Changes to an antibody Fv against an archaeal DNA polymerase beta domain

This site posed a problem of mixed chemistry. Aromatic and aliphatic side chains, which favor burial, lay among charged groups that are costly to strip of water. The target was an archaeal DNA polymerase beta domain protein region, and the binder was an antibody Fv, numbered sequentially along each chain. All structures and outcomes here were computed, not measured in an assay.

Target: MEIVLSTAREIDPESEVYIFGSVAEGRSLPSSDIDILIVTEKDAAEILPKLWERGVKTPFEIHVVKKNALEIYRRKTKLIKAEDYLATSKIPLAPS

Starting design: VH: QVQLQESGPGLVAPSQSLSITCTVSGFSIIFRVFNWVRQPPGKGLEWLGMIFVDGVTRYNSALKSRLSISKDNSKSQVFLKMNSLHTDDTARYYCARQRNGLFAYWGQGTTVTVSS VL: DIVLTQSPASLSASVGETVTITCRASGNVKALFAWYQQKQGKSPQLLVYYVNNLEDGVPSRFSGSGSGTQYSLKINSLQPDDFGSYYCQHKYSYPTFGGGTKLEIK

The two are predicted to dock like this:
């Protein structure tokens, strides 16, 4: 998670990073995907390869969207800001 | 366990429309991106189009005027429609789910023959 | 649009041989580059992603390489299970497949 947040902000300082899906709802299984939402005006092609280079791979599923799509996610699932998750949780989400 | 299964008409006449349904089980489609790919007999893979989480679509520019992709989240279904069929549209049609921009999950495909 | 020119279109090889399949892009593609394997009568399967990463369960005798406009898939010590078709793909703007390479047993 720290790597995802720092990488997103390195590329776009205005980016927002959220955790959602089964991990955010506290019902994840060992085989579960770890769903991460990155809200940015940058293209996925600028972000995903950098994350891969820094070890962000399976089970992480990275969703890169623009700000106008954030509300669609917010209406349909619980979103936890990456900063808030890191501040209150010790559950490992990404290789450091 | 994620499964994707395509179902279509099998045989269609030229100038008619093709409709194919991809039914997804074992996983919610709400936050997933889906692609349609076809393969004519003995030939390679051709990307047709995709539908994003918010329902926005993107199409192969050569086919854009004839294609429509939609989905029904409540039924866990993704749809492909192609108008104005030609015999060259004879192919096996696949749906595929993205994972990190990669086509990690594929259906079995359904064969459509366009014949007069 | 960035097109992919894949070569060779077909290749005959014996079990135990090493083969290389190449894919040339008409423009610089970023690291969103992948290889798919399709066995006769089956759906395509993701093989290599982000140029050189093996999908889980893919044998280490497969390797991907390249940058810019030139990319390769190498298969060391061919096994019977490796025969089939191989496709390169980029996703720089939208997904685009190469023309494919049919790998046949000699």

1. Light-chain Asn53→Trp, in CDR-L2, was predicted to be harmless but no help. The starting design had no reliable placement on the target, and the large indole did not supply one. The start remained the current lead.

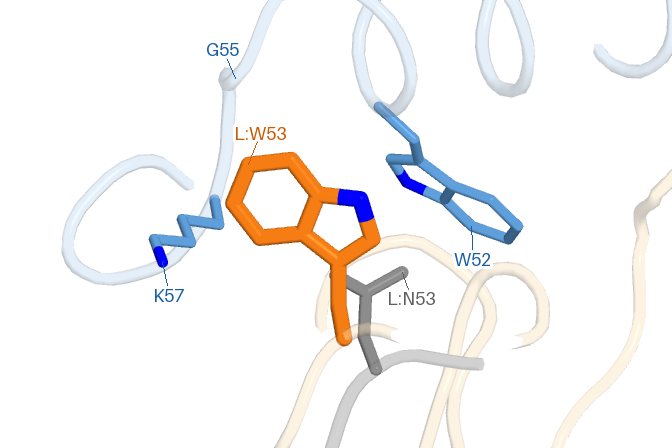
Light-chain Asn53→Trp near target Trp52 and Lys57, with the old side chain gray, the new one orange and target residues blue. Only one of the repeated predictions is pictured each time, with dashes for its possible hydrogen bonds; the text follows the consensus of the predictions, so the two can differ.

2. Heavy-chain Phe27→Trp with light-chain Tyr50→Lys and Tyr92→Met left the score about level. These exchanges of aromatic residues in three loops left the binding mode uncertain, and none was kept.

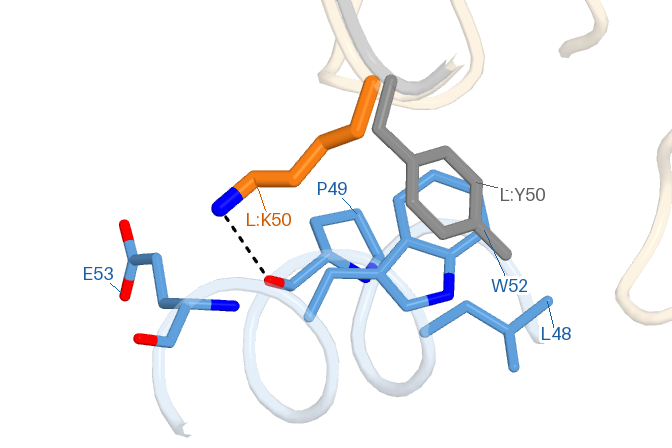
Light-chain Tyr50→Lys near target Leu48, Pro49, Trp52 and Glu53.

3. Heavy-chain Phe31→Tyr and Asn100→Lys with light-chain Asn53→Ile were inferior by the score. The mutant added a hydroxyl, a positive charge and a branched hydrocarbon, but offered no trustworthy contacts to explain the decline.

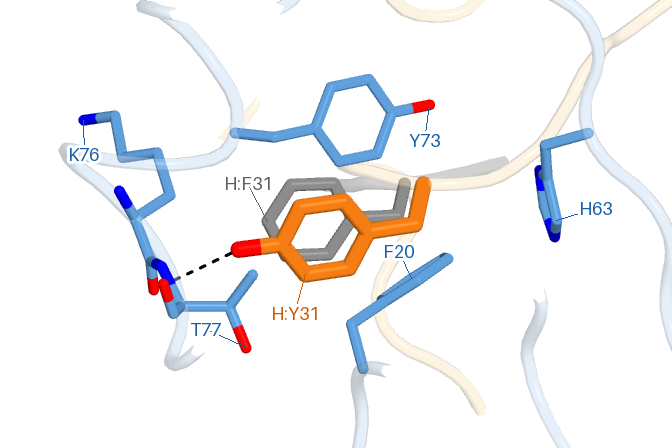
Heavy-chain Phe31→Tyr near target Phe20, His63, Tyr73 and Lys76.

4. Heavy-chain Phe31→Tyr alone was predicted to be harmful. One added hydroxyl in CDR-H1 was thus enough to set the design back, although the model remained too uncertain to show why.

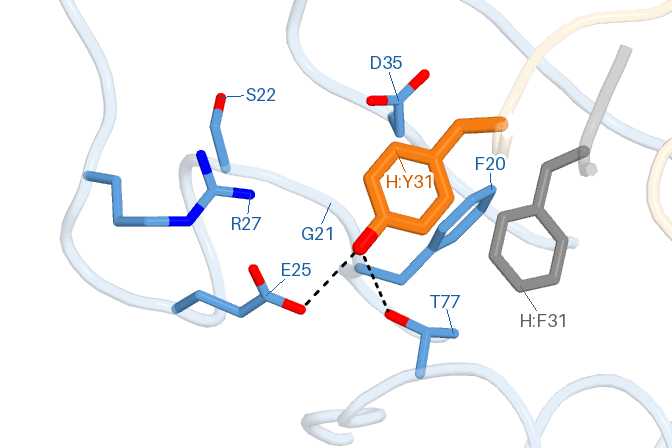
Heavy-chain Phe31→Tyr near target Phe20, Ser22, Glu25 and Asp35.

5. Heavy-chain Ile30→Ala with light-chain Leu32→Tyr, Asn53→Val and Tyr92→Asp gave lower predicted affinity. The Fv again found no settled position, so the loss could not be traced to any one change.

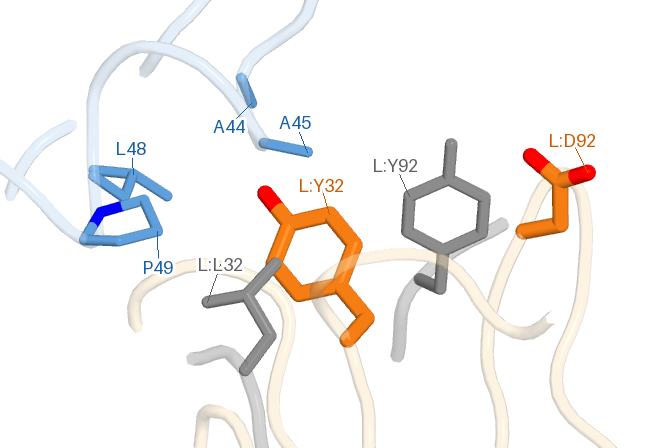
Light-chain Leu32→Tyr and Tyr92→Asp near target Ala44, Ala45, Leu48 and Pro49.

6. Heavy-chain Phe31→Tyr and Arg32→Lys with light-chain Tyr50→Trp were inferior by the score. This mutant also lacked a credible placement. It included the tyrosine already unfavorable alone, so it revealed little about the other two changes.

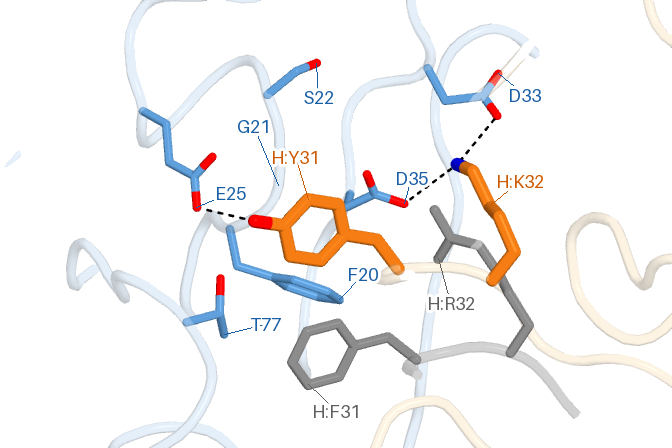
Heavy-chain Phe31→Tyr and Arg32→Lys near target Phe20, Asp33 and Asp35.

7. Heavy-chain Arg99→Phe, in CDR-H3, was predicted to be helpful and became the current lead. A defined complex emerged, with the new ring against target Glu61. A flat ring may have covered that glutamate's methylene groups better than a flexible arginine, despite giving up a complementary charge.

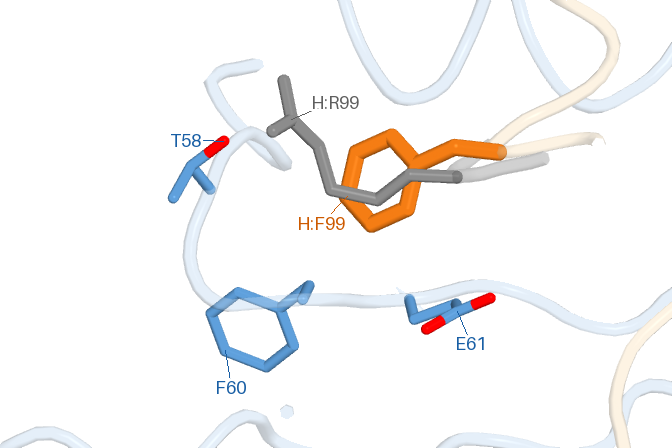
Heavy-chain Arg99→Phe near target Thr58, Phe60 and Glu61.

8. Heavy-chain Phe31→Asn lowered predicted affinity. In the current lead, the phenylalanine nestled among target Phe20, Tyr73, Lys76 and Thr77, with a backbone hydrogen bond to target His63. With asparagine, the whole complex became uncertain. This pocket probably needed nonpolar bulk, which would also fit the earlier cost of tyrosine's hydroxyl.

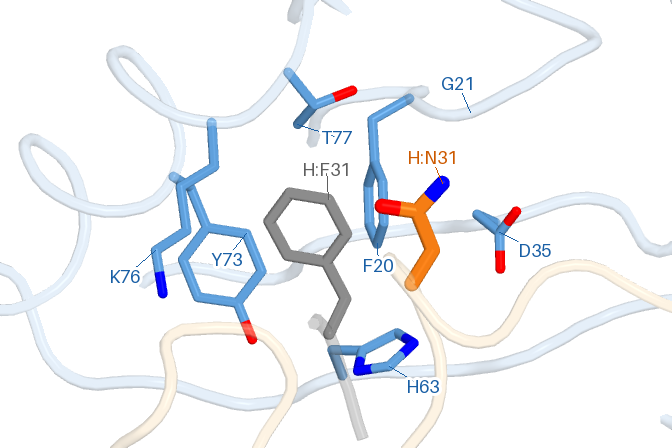
Heavy-chain Phe31→Asn near target Phe20, His63, Tyr73, Lys76 and Thr77.

9. Light-chain Asn53→Lys was predicted to be harmless. Both side chains rested on target Trp52, and heavy-chain Arg97 gained a salt bridge to target Asp33. The extra ion pair brought no clear benefit, and the current lead stood.

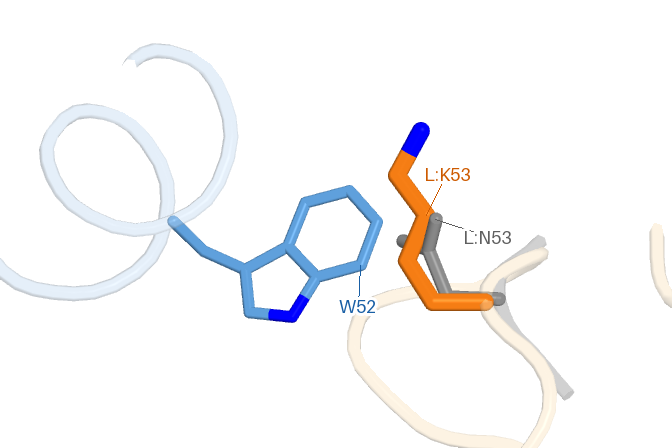
Light-chain Asn53→Lys near target Trp52.

10. Heavy-chain Phe31→Leu, Gln98→Leu and Gly101→Gln were superior by the score and were all carried forward. Heavy-chain Leu31 kept the pocket contacts, though not the hydrogen bond to target His63, suggesting that an aromatic ring was optional. Heavy-chain position 98 only grazed target Glu61 before and after. Heavy-chain Gln101 lay against target Ala44 and Leu48, where glycine had merely brushed the leucine. That added coverage plausibly helped, but was not tested separately.

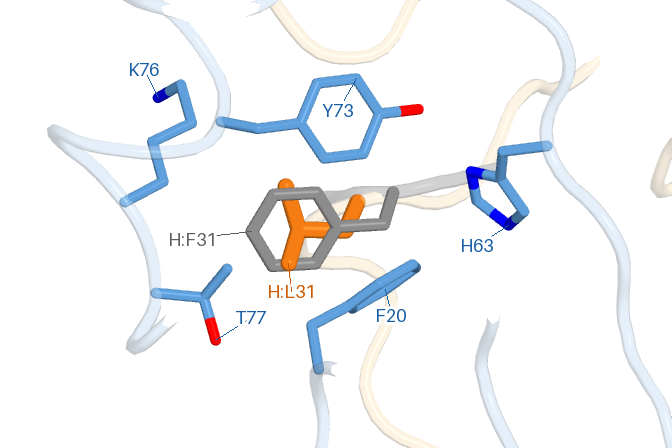
Heavy-chain Phe31→Leu near target Phe20, Tyr73, Lys76 and Thr77.

11. Heavy-chain Arg97→Leu and Phe99→Tyr with light-chain Tyr50→Ala gave much lower predicted affinity. Heavy-chain position 97 lost its salt bridge to target Glu61. Light-chain Ala50 still reached target Trp52, but not Leu48 or Pro49, which the tyrosine had also covered. Heavy-chain Tyr99 stayed on target Glu61 and added a hydrogen bond to Asp33, while heavy-chain Leu102 and light-chain Leu32 met target Trp52. These gains apparently could not offset the lost charge pairing and helix coverage.

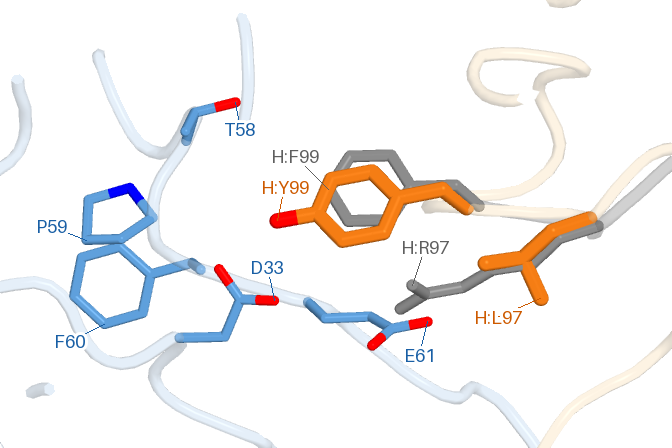
Heavy-chain Phe99→Tyr and Arg97→Leu near target Asp33, Phe60 and Glu61.

12. Heavy-chain Phe52→Leu with light-chain Lys30→Asn, Asn53→Lys and Pro95→Val was far superior by the score and became the current lead. Light-chain Lys53 lay against target Trp52, which the asparagine had only skimmed, although this change had been neutral alone in an earlier lead. Light-chain position 30 kept its contact with target Ala45 while shedding a charge. The other two positions had no persistent target contact before or after. The contacts did not explain so large a gain.

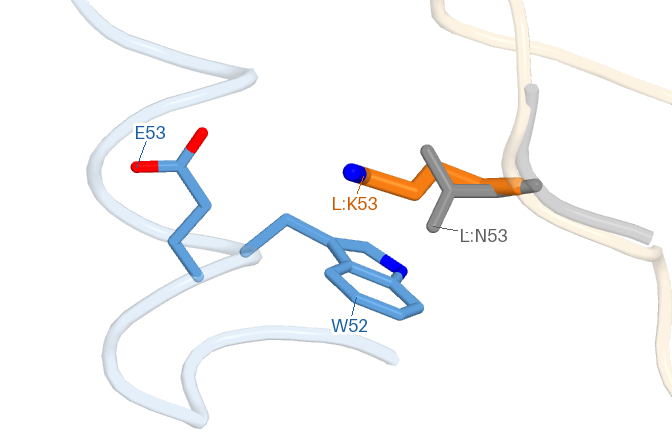
Light-chain Asn53→Lys near target Trp52 and Glu53.

13. Heavy-chain Val56→Ser, in CDR-H2, was predicted to be harmless and was not kept. Neither side chain engaged the target consistently, which probably explained the indifference to polarity.

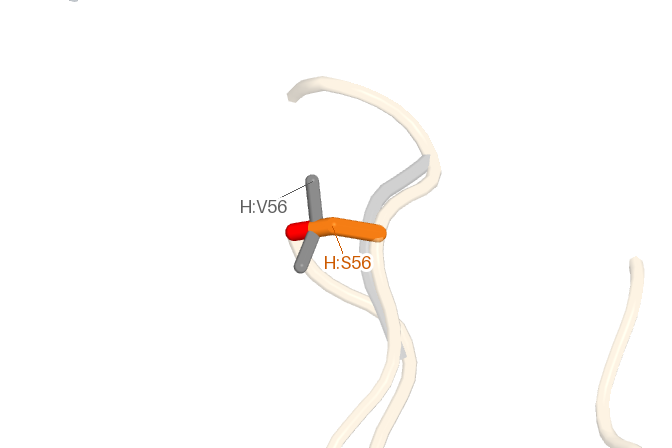
Heavy-chain Val56→Ser, with no target residue close enough to draw.

14. Heavy-chain Phe99→Val and Asn100→Ile with light-chain Tyr49→Leu and Tyr50→Ala were predicted to be very harmful. Heavy-chain Val99 left target Glu61 and only grazed Thr58 and Phe60. Heavy-chain Asn100 had hydrogen-bonded to the backbone of target Phe60 and Ile62, whereas isoleucine, lacking an amide, lay against Trp52 and Lys57. Light-chain Leu49 touched that same pair but lost the tyrosine's hydrogen bond to target Trp52. Light-chain Ala50 again gave up target Leu48 and Pro49, and heavy-chain Gln101 left target Ala44. New contacts elsewhere, including a salt bridge from heavy-chain Arg97 to target Asp33, seemed a poor substitute.

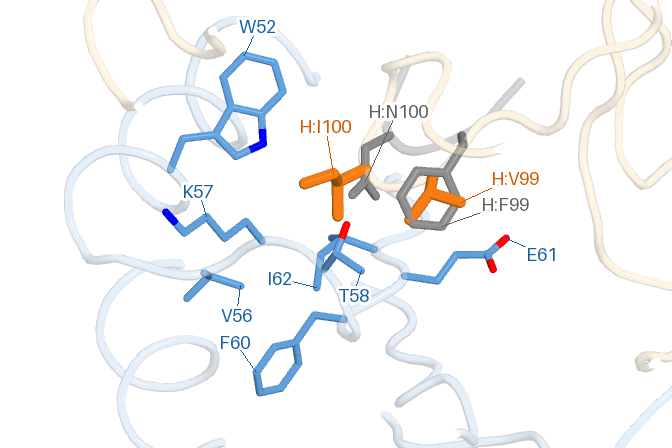
Heavy-chain Asn100→Ile and Phe99→Val near target Trp52, Phe60, Glu61 and Ile62.

15. Heavy-chain Leu31→Glu and Phe99→His with light-chain Tyr50→Asp and Lys53→Arg were far inferior by the score. The Fv docked differently. Heavy-chain Glu31 left the pocket for target Ala44, while heavy-chain His99 hydrogen-bonded to target Asp35, Glu61 and His63. Light-chain Asp50 left the Trp52 helix of the target, pairing with its Arg27 but approaching its like-charged Glu25. Light-chain Arg53 moved from target Trp52 to the Lys76 backbone. Placing carboxylates at two hydrophobic contacts probably disfavored the earlier arrangement.

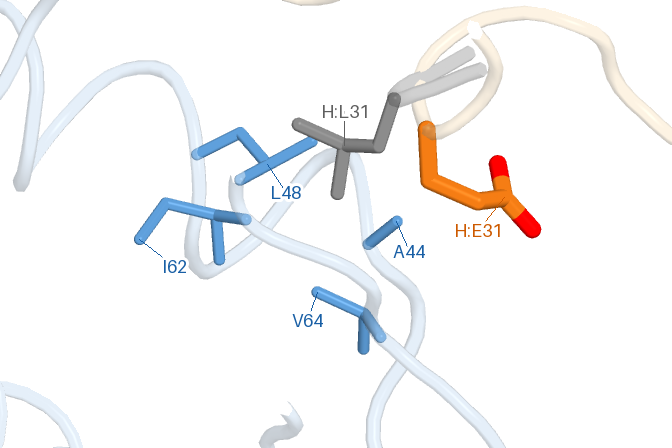
Heavy-chain Leu31→Glu near target Ala44, Leu48 and Ile62, with the old binder laid onto the new pose.

16. Heavy-chain Ile29→Leu and Ile30→Thr with light-chain Tyr92→Asp left predicted affinity about the same and were not adopted. Heavy-chain Thr30, beta-branched like isoleucine, preserved the contact with target Lys76. The other two positions had no lasting target contact in either design.

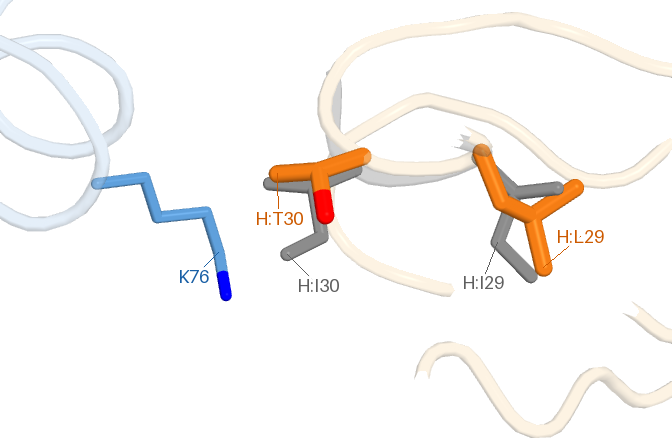
Heavy-chain Ile30→Thr and Ile29→Leu near target Lys76.

17. Heavy-chain Ile29→Leu alone was predicted to be harmless, and the current lead stood. Neither isomer steadily touched the target. Heavy-chain Val53 lost its contact with target Tyr73 at no evident cost, suggesting that this contact was secondary.

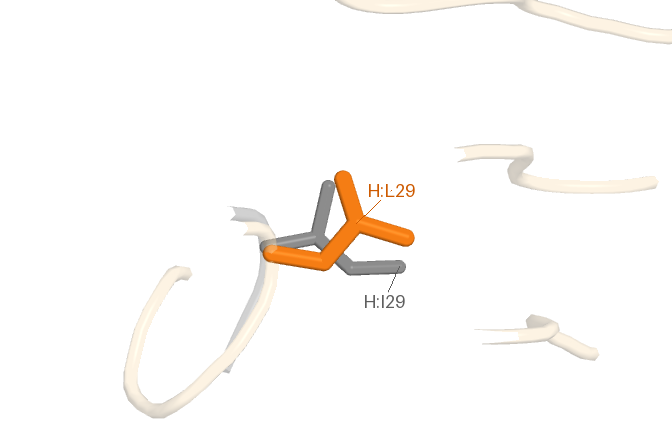
Heavy-chain Ile29→Leu, with no target residue close enough to draw.

18. Heavy-chain Leu31→Gly and Arg97→Ile with light-chain Asn30→Leu and Tyr50→Leu gave much lower predicted affinity. The model no longer placed the Fv reliably. The changes removed the pocket-filling side chain, a charged partner of target Glu61 and the ring over target Leu48, Pro49 and Trp52, and altered the contact at target Ala45. Their individual costs could not be separated.

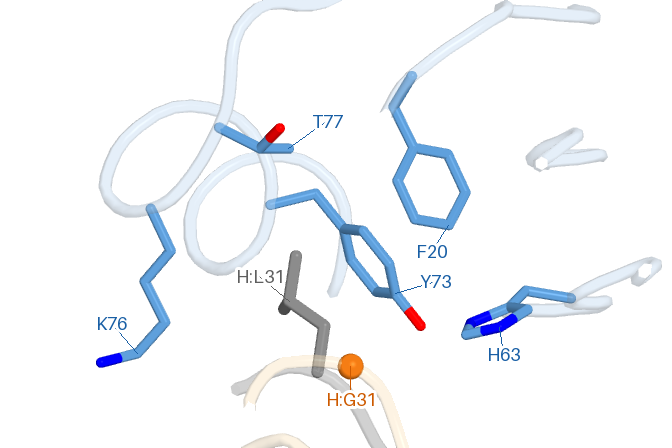
Heavy-chain Leu31→Gly near target Phe20, Tyr73, Lys76 and Thr77, with the mutant laid onto the earlier pose.

The best design was mutant 12, far superior to the start by the score and with a confidently predicted interface. It carried heavy-chain Phe31→Leu, Phe52→Leu, Gln98→Leu, Arg99→Phe and Gly101→Gln, and light-chain Lys30→Asn, Asn53→Lys and Pro95→Val.

Final design: VH: QVQLQESGPGLVAPSQSLSITCTVSGFSIILRVFNWVRQPPGKGLEWLGMILVDGVTRYNSALKSRLSISKDNSKSQVFLKMNSLHTDDTARYYCARLFNQLFAYWGQGTTVTVSS VL: DIVLTQSPASLSASVGETVTITCRASGNVNALFAWYQQKQGKSPQLLVYYVNKLEDGVPSRFSGSGSGTQYSLKINSLQPDDFGSYYCQHKYSYVTFGGGTKLEIK

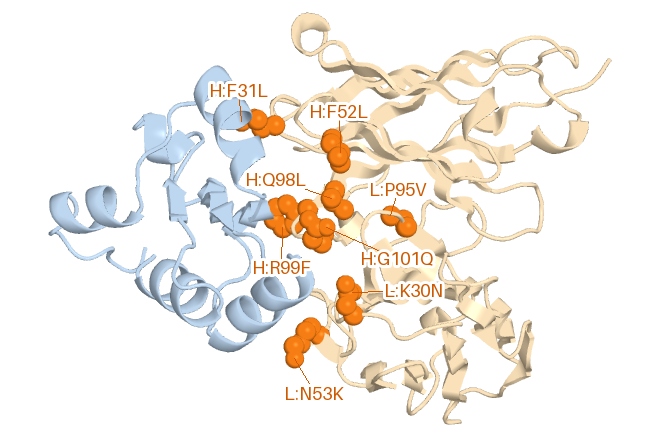
The final complex, with the target pale blue, the binder pale orange and side chains that differ from the start as orange spheres.

The predictions favored a nonpolar side chain, leucine or phenylalanine, at heavy-chain position 31, among target Phe20, Tyr73, Lys76 and Thr77, and phenylalanine at heavy-chain position 99, against target Glu61. Single changes supported both preferences.

Other support came from combined changes or modelled contacts alone. The favored design paired heavy-chain Arg32 with target Asp35 and Glu61, and heavy-chain Arg97 with target Glu61. It offered the amide of heavy-chain Asn100 to the backbone of target Phe60 and Ile62, and laid heavy-chain Gln101 on target Ala44 and Leu48. Light-chain Tyr49, Tyr50 and Lys53 gathered around target Trp52, with the second tyrosine also covering Leu48 and Pro49.

The predictions argued against polar or tiny residues at heavy-chain position 31, and against combinations that removed the charge of heavy-chain Arg97, the amide of heavy-chain Asn100 or the ring of light-chain Tyr50. New hydrogen bonds and salt bridges elsewhere did not make up for such losses.